# Varying a nanobody against a Muribaculaceae DUF3795 protein

The target was a DUF3795 domain-containing protein from Muribaculaceae, possibly a single domain of it, and the binder was a 126-residue nanobody.

Target sequence: MEKKDCAAGANCCLECGEPLSGRCDKKFCGDYCRNAYNNRLHVSERRLMEGVNRKLAKNHKVLEKAAGPWSRLSELEKEGFAKSFFTGCRGYGICRTYECYDIRYRIAFGYLMKL

Starting nanobody: QVQLVESGGGLVQPGGSLRLSCAASGSDFRLSFLGWYRQAPGKQRELVAHIDIEDDTEYADSVKGRFTISRDNAKNTVYLQMNSLKPEDTAVYYCNEVSFLALQEDSDDEDEMVSWGQGTQVTVSS

Structure prediction before any mutation:
């Protein structure tokens, strides 16, 4: 949000920056700017969520391709696995279980083991 | 359930050597993460040496070059060869096992995944 101070006497549209006339609590010069401003806020929120979802989707693909009963975490990270991203976790210490959608796994001693 | 029995501890002079052994029953050490930990009076238990399921080893900085962890899977036994012992090595030494198969089970019970021995005393004194 751009800074606006009604008490300072200058009042400008939050979207286009043009001076506003009328009441000091007016924030937009019209419906077009109000809608454009709100649309930019929703795009920003959507992009944040999409960024997280891309990492989760990548993790899921890496975990799906992982062969064998265990994998070295360092090798999964080379393929794009981001260990900080998961859809859930529970438990503590060596019992700590992570979820990436439908895949559950544990990490111990530098190894990842799908459950 | 794995039962771990340590042996080989004792009293030794500075500069001496000891070999600790830890034998298991009811487990297959080939699929286990194995470690030796120690606890001196008034201190927290600390890792000394670890050998993973692919036989990669890790050592505490204080013991590197002096201690060697190894395993004999036919005897289901893990060893700690301790050379050039110092008074600072005085502690109770514990064997630790984490079964890979237990880690794959859907359980929240750490006692089902991790096994500890009873400990063996090592005293380095002149």
């Amino acid at each position: 949000m751009e800074k606006k101070d009604c008490a300072a006497g200058a009042n400008c549209c939050l979207e286009c920056g043009e001076p506003l006339s009328g009441r000091c609590d007016k924030k937009f010069c019209g419906d077009y700017c109000r809608n454009a401003y709100n649309n930019r806020l929703h795009v920003s929120e959507r992009r944040l969520m999409e960024g997280v979802n891309r990492k989760l989707a990548k993790n899921h693909k890496v975990l799906e391709k992982a062969a064998g009963p265990w994998s070295r975490l360092s090798e999964l990270e080379k393929e794009g696995f981001a260990k900080s991203f998961f859809t859930g976790c529970r438990g503590y210490g060596i019992c700590r279980t992570y979820e990436c959608y439908d895949i559950r796994y544990r990490i111990a001693f530098g190894y990842l083991m799908k459950l | 359930q794995v039962q771990l029995v340590e042996s080989g501890g004792g009293l030794v002079q500075p500069g001496g050597s000891l070999r600790l052994s830890c034998a298991a029953s009811g487990s297959d050490f080939r699929l286990s993460f194995l470690g030796w930990y120690r606890q001196a009076p008034g201190k927290q238990r600390e890792l000394v040496a670890h050998i993973d399921i692919e036989d990669d080893t890790e050592y505490a900085d204080s013991v590197k070059g002096r201690f060697t962890i190894s395993r004999d899977n036919a005897k289901n036994t893990v060893y700690l060869q301790m050379n050039s012992l110092k008074p600072e090595d005085t502690a109770v030494y514990y064997c630790n096992e984490v079964s890979f198969l237990a880690l794959q089970e859907d359980s929240d019970d750490e006692d089902e995944m991790v096994s500890w021995g009873q400990g063996t005393q090592v005293t380095v004194s002149s």

The site combined strands bearing target W70, R72, R104, R106, Y111 and M113 with loops bearing P69, I94, C95 and F109. Initially, the nanobody's CDR1 and CDR2 gathered around W70, R72, F109 and Y111, while CDR3 reached across I94, M113, R104 and R106. Numbering is sequential along each chain, not an antibody scheme.

All structures and binding outcomes here were computed, and none was checked by experiment. Every change was in the nanobody, and each mutant was built on and compared with the reference, the best design up to that point.

## 1. L103→Y

L103→Y in CDR3 was predicted to destabilize the complex severely. The leucine had packed against target I94 and M113 while its backbone hydrogen-bonded to target R106. The mutant had no reliable pose, so one can only infer that a large, polar-tipped ring fitted this spot poorly.

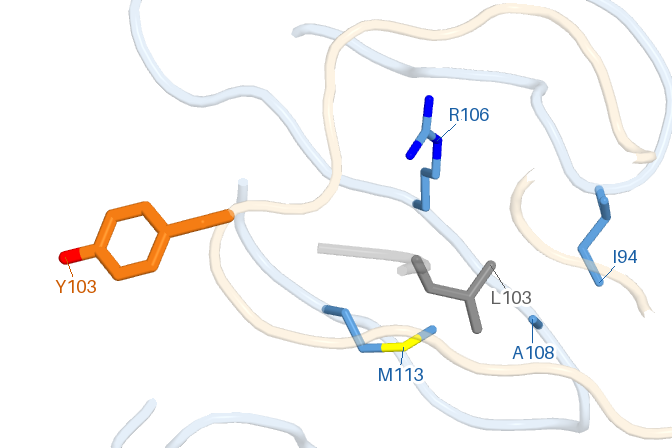
L103→Y laid onto the earlier pose near target I94, R106 and M113, with the old side chain gray, the new one orange and target residues blue. In every panel, a dashed line is a polar contact in that particular model; the text goes by what most predictions agree on, which may be fewer bonds.

## 2. Q104→W and D106→K

Together, Q104→W and D106→K in CDR3 were computed to be highly unfavorable. Q104 had hydrogen-bonded to the backbone of target P69, and D106 had formed a salt bridge with target R104. No dependable pose emerged. Lysine facing arginine suggests repulsion, but the tryptophan's bulk could equally have mattered.

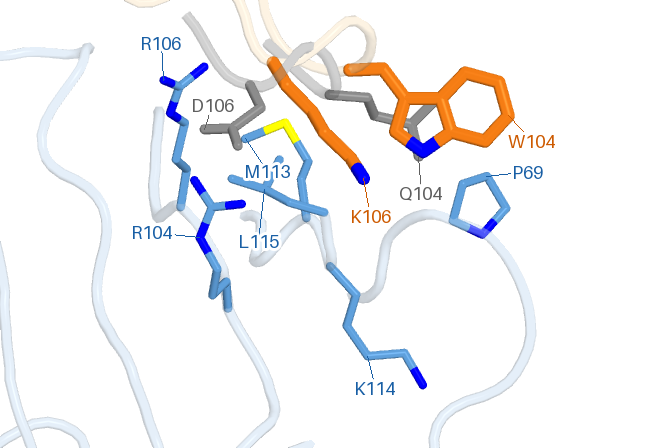
Q104→W and D106→K near target P69, R104 and R106.

## 3. D52→I, Q104→L, D106→Q and M113→K

With D52→I in CDR2 and Q104→L, D106→Q and M113→K in CDR3, predicted affinity was far lower. These changes removed side chains that had bonded to target Y111, P69 and R104, and put a charge where methionine had covered target I94 and C95. The pose was uncertain, and no single change could be blamed.

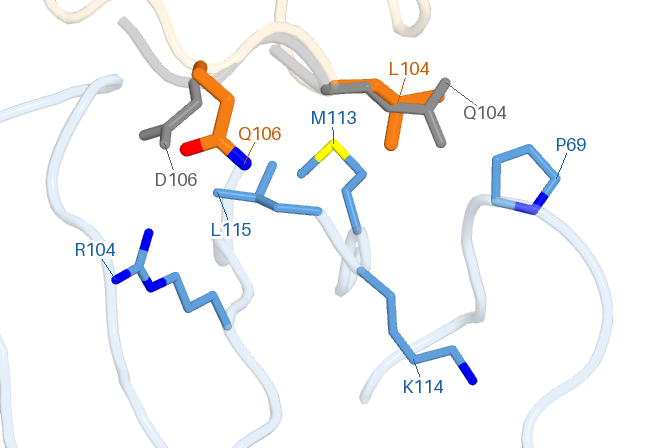
Q104→L and D106→Q near target P69, R104 and M113.

## 4. F100→L

F100→L in CDR3 was predicted to stabilize the complex and became the reference. Leucine kept the packing on target W70 and M113 but no longer reached P69. Nanobody Q104 now packed on target M113, and E54 switched its hydrogen bond from target W70 to Y111. The smaller side chain may have let its neighbors settle better.

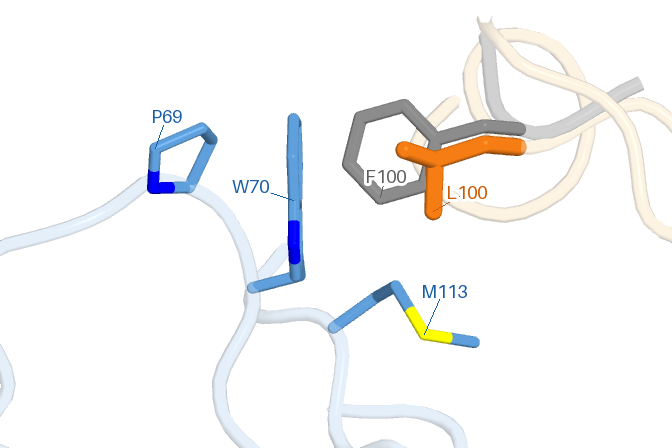
F100→L beside target P69, W70 and M113.

## 5. L103→I

L103→I was predicted to be harmless but no real gain, so the reference stayed. Isoleucine preserved the leucine's contacts and added packing on target R106, while nanobody Q104 gained a hydrogen bond to the backbone of target K114. The two isomers seemed interchangeable despite these additions.

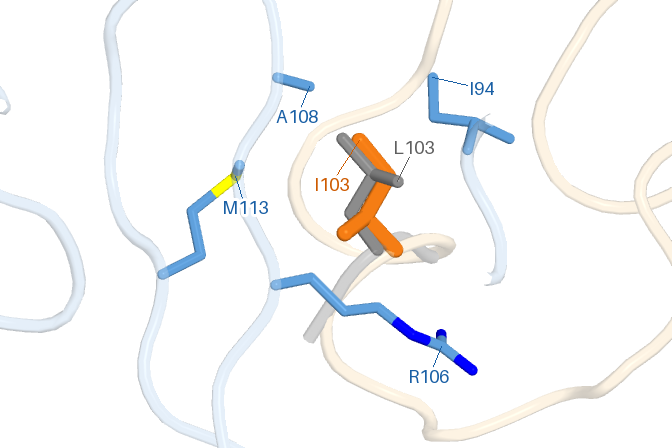
L103→I among target I94, R106 and M113.

## 6. L31→K, F33→L, D56→P and V114→I

Combining L31→K and F33→L in CDR1, D56→P in CDR2 and V114→I in CDR3 was expected to hurt badly. L31 had rested on target W70, F33 on F109 and Y111, and V114 on I94, while D56 had paired with target R72. No trustworthy pose remained. Disturbed aromatic packing or the missing acid could each have been responsible.

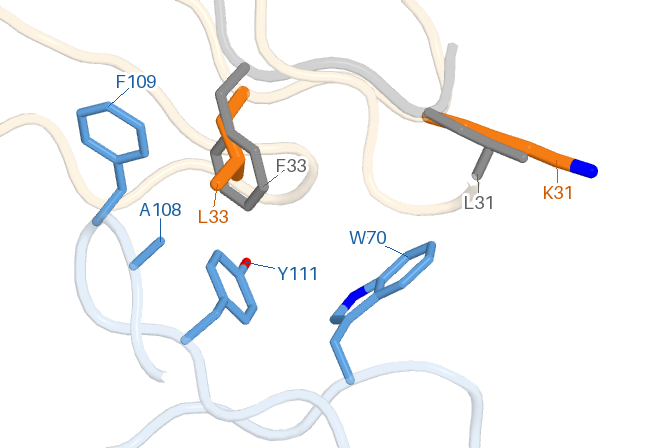
F33→L and L31→K near target W70, F109 and Y111.

## 7. L103→I, Q104→M, M113→V and V114→S

The CDR3 set L103→I, Q104→M, M113→V and V114→S was computed to be favorable, and all were carried forward. I103 again added packing on target R106. M104 traded glutamine's hydrogen bond for nonpolar contact spanning target P69, W70 and M113. Nanobody V113 kept target I94 but lost C95, and S114 only grazed I94.

Elsewhere, nanobody D52 gained a salt bridge to target R72, and D106 and D108 to target R106. Nanobody E105 lost its backbone bond to R106, and E110 its packing on I94. This mutant alone could not apportion the credit.

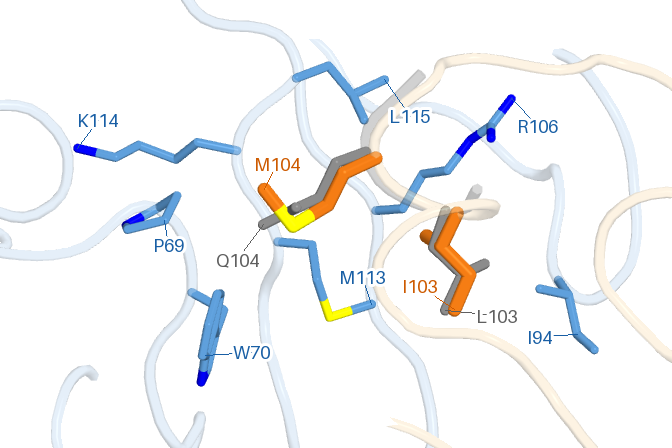
L103→I and Q104→M against target P69, W70, I94, R106 and M113.

## 8. M104→Q

Reverting with M104→Q lowered predicted affinity, and methionine was retained. Glutamine recovered the hydrogen bond to the backbone of target P69 but gave up the packing on P69, W70 and M113. In this background, covering that hydrophobic patch was apparently worth more than the polar bond.

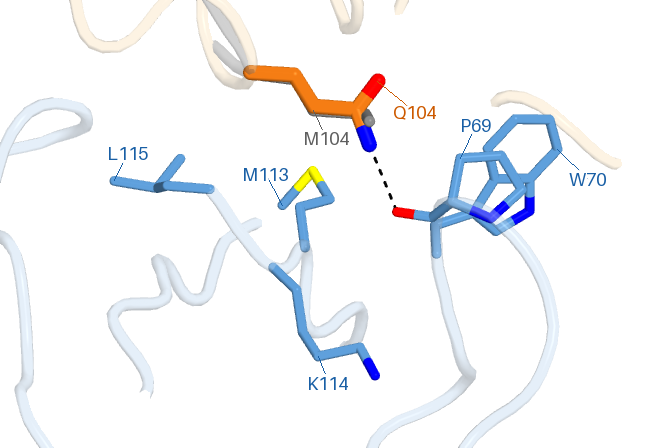
M104→Q beside target P69, W70 and M113.

## 9. I103→N

I103→N was predicted to be very harmful. Isoleucine had lain against target I94, R106 and M113, whereas the mutant could not be placed with confidence. Asparagine is similar in size, so the likely problem was a polar amide in greasy surroundings.

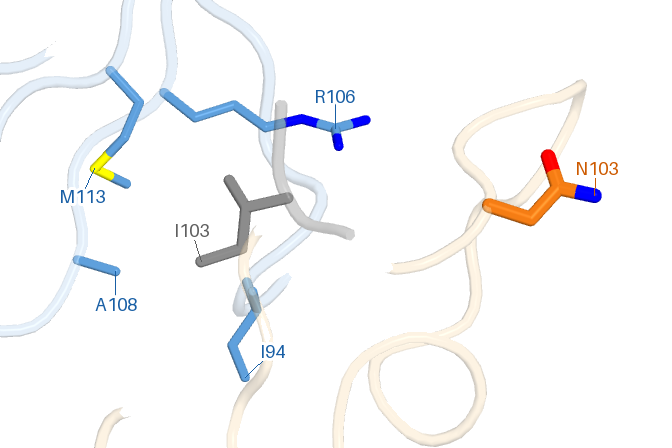
I103→N laid onto the earlier pose near target I94, R106 and M113.

## 10. S107→P

S107→P in CDR3 was expected to help and entered the reference. The backbone hydrogen bond to target R106 survived, as proline's carbonyl can still accept one, though nanobody D108 lost its salt bridge to that arginine. The contacts did not explain the gain; proline may have stiffened the loop in a useful shape.

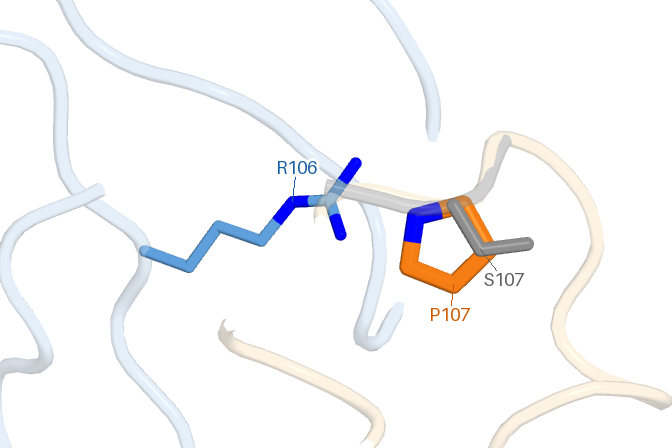
S107→P next to target R106.

## 11. H50→Y

For H50→Y in CDR2, predicted affinity fell sharply. Both rings packed on target F109, so the contacts offered no explanation. The larger tyrosine may have crowded that loop.

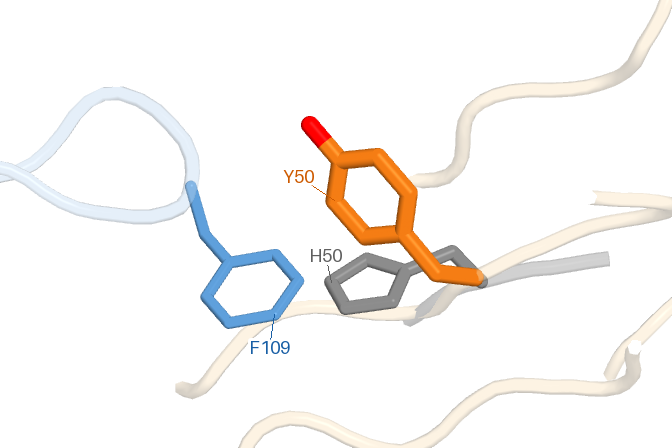
H50→Y against target F109.

## 12. A102→K and E110→D

A102→K with E110→D, both in CDR3, was predicted to be helpful, and the pair was adopted. Position 102 made no consistent target contact either way. In the reference, E110 had by now come to pack on target G93 and I94 and hydrogen-bond to the I94 backbone. Aspartate kept these contacts and also bonded to the C95 backbone. The shorter acid plausibly fitted that loop better, although the changes were never separated.

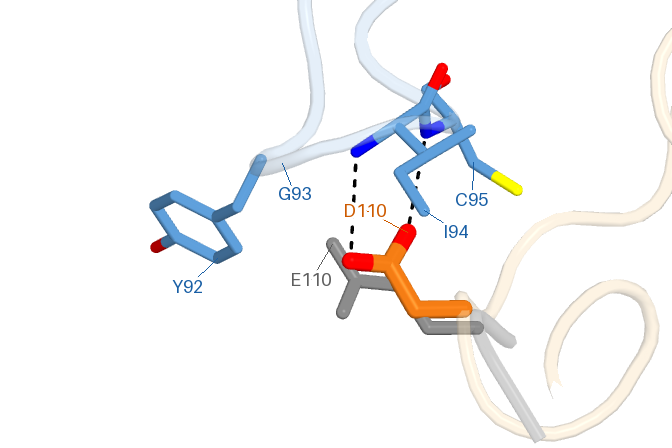
E110→D along target G93, I94 and C95.

## 13. F33→P and D108→P

F33→P in CDR1 with D108→P in CDR3 was predicted to destabilize the complex greatly, and it gave no credible pose. F33 had packed on target F109 and Y111, whereas D108 had merely brushed target C95 and R106. Losing the ring seems the likelier cause, but either proline could have distorted the backbone.

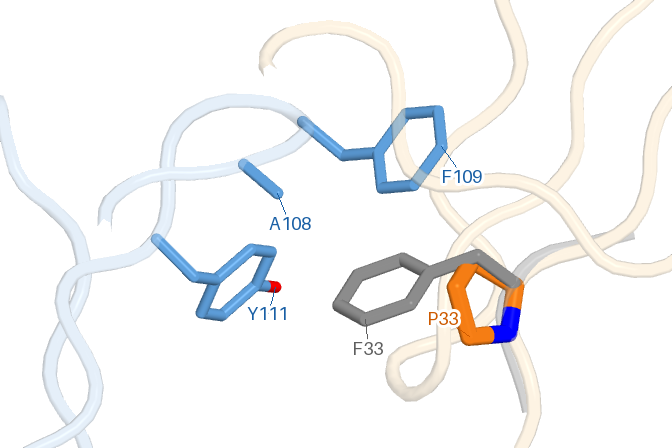
F33→P laid onto the earlier pose near target F109 and Y111.

## 14. D109→L

D109→L in CDR3 was computed to be strongly unfavorable. The aspartate had scarcely met target C95, and leucine packed on both C95 and R106. However, nanobody D106 lost its salt bridges to target R104 and R106, gaining only a backbone bond to R106, and D110 lost its packing on target G93. The new packing seemingly came at the expense of more valuable charge pairing.

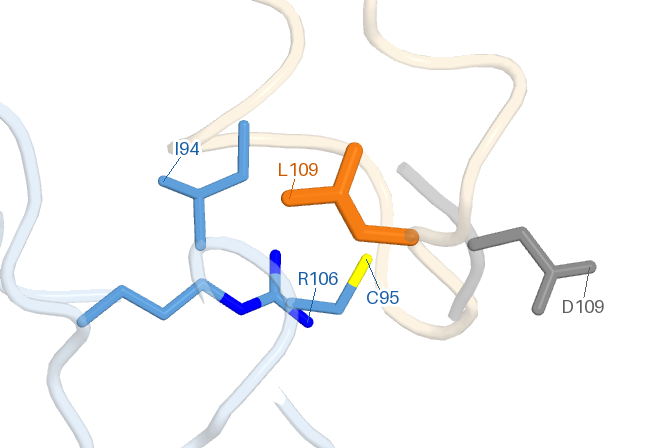
D109→L near target I94, C95 and R106.

## 15. D52→L and I103→M

Pairing D52→L in CDR2 with I103→M in CDR3 gave much lower predicted affinity. L52 still packed on target Y111 but lacked the hydrogen bond to it and the salt bridge to target R72. M103 matched isoleucine's contacts, although nanobody M104 slipped off target M113. Suspicion fell mainly on the lost carboxylate, without clearing the methionine.

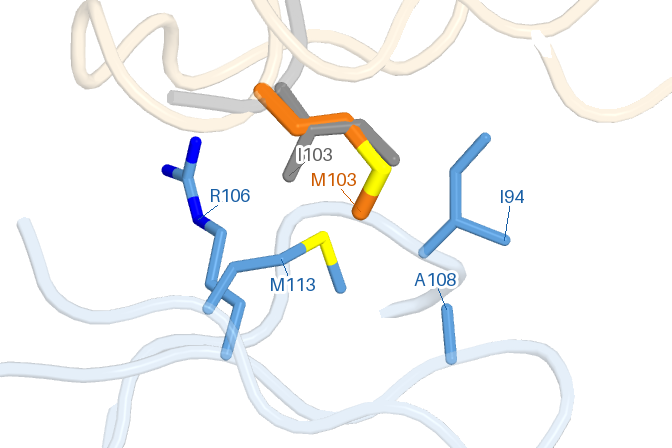
I103→M among target I94, R106 and M113.

## 16. D52→Q

D52→Q alone was expected to hurt greatly, and no well-defined pose was found. Glutamine can hydrogen-bond, but it is longer and uncharged. Engaging target R72 and Y111 together therefore appeared to need aspartate's charge, its short reach, or both.

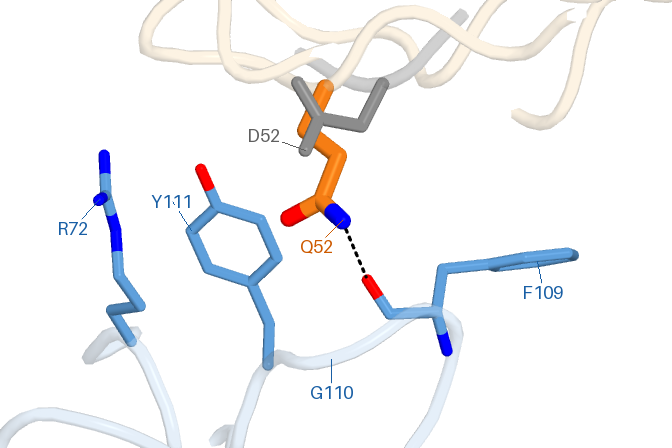
D52→Q near target R72 and Y111.

## 17. I53→A

I53→A in CDR2 was predicted to be highly harmful. Isoleucine had packed against target W70 and Y111, and the mutant's placement was unreliable. A lone methyl group probably left those rings poorly covered.

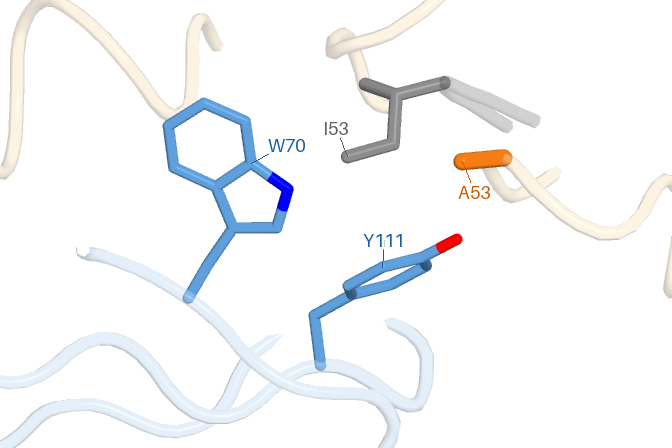
I53→A beside target W70 and Y111.

## 18. D52→W and I53→L

The CDR2 pair D52→W and I53→L was computed to be very unfavorable, with no convincing pose. Tryptophan replaced the acid that had engaged target R72 and Y111, while leucine reshaped the side chain lying against W70 and Y111. Losing D52 could have sufficed, so leucine's own effect remained unknown.

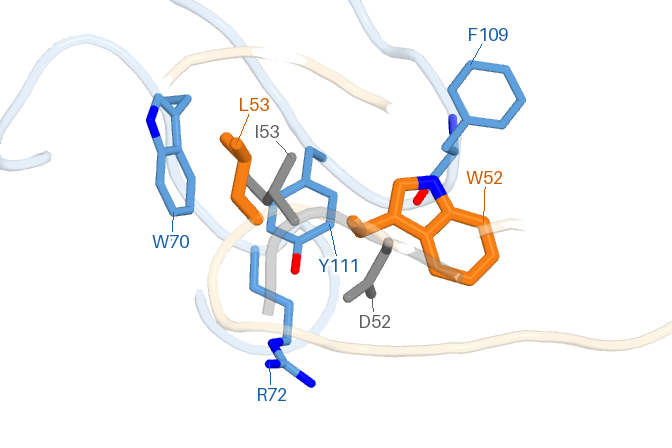
D52→W and I53→L near target W70, R72, F109 and Y111.

## What this target wants

The best design was mutant 12, with a confidently modelled interface and predicted binding far better than the start. It carried F100→L, A102→K, L103→I, Q104→M, S107→P, E110→D, M113→V and V114→S, all in CDR3.

Final nanobody: QVQLVESGGGLVQPGGSLRLSCAASGSDFRLSFLGWYRQAPGKQRELVAHIDIEDDTEYADSVKGRFTISRDNAKNTVYLQMNSLKPEDTAVYYCNEVSLLKIMEDPDDDDEVSSWGQGTQVTVSS

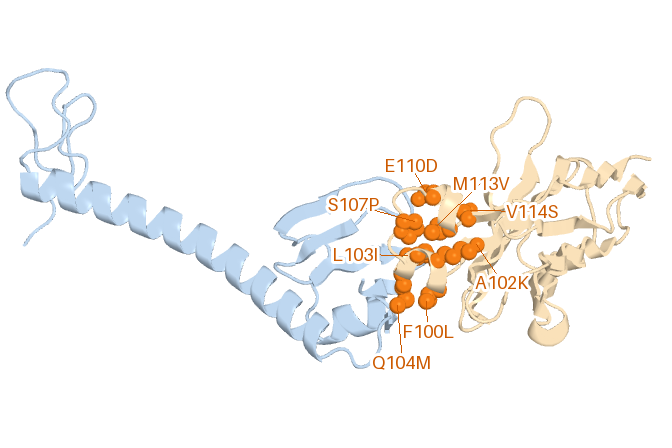
The final complex, with the target pale blue, the nanobody pale orange and side chains differing from the start as orange spheres.

The predictions favored keeping CDR1 and CDR2 as they began. Nanobody L31, F33, H50 and I53 covered the aromatic patch of target W70, F109 and Y111, while D52, E54 and D56 paired with target R72. The clearest single-change evidence supported H50, D52 and I53.

In CDR3, they favored medium-sized hydrophobic side chains over target P69, W70, I94 and M113: leucine at 100, leucine or isoleucine at 103 and methionine at 104. Around these, the preferred design had D106 facing target R104 and R106, proline at 107, and D110 bonded to the backbone of target I94 and C95.

The predictions argued against polar side chains at nanobody position 103, tyrosine at 50, alanine at 53, replacing D52, and extra packing, as with leucine at 109, that came with the loss of neighboring salt bridges.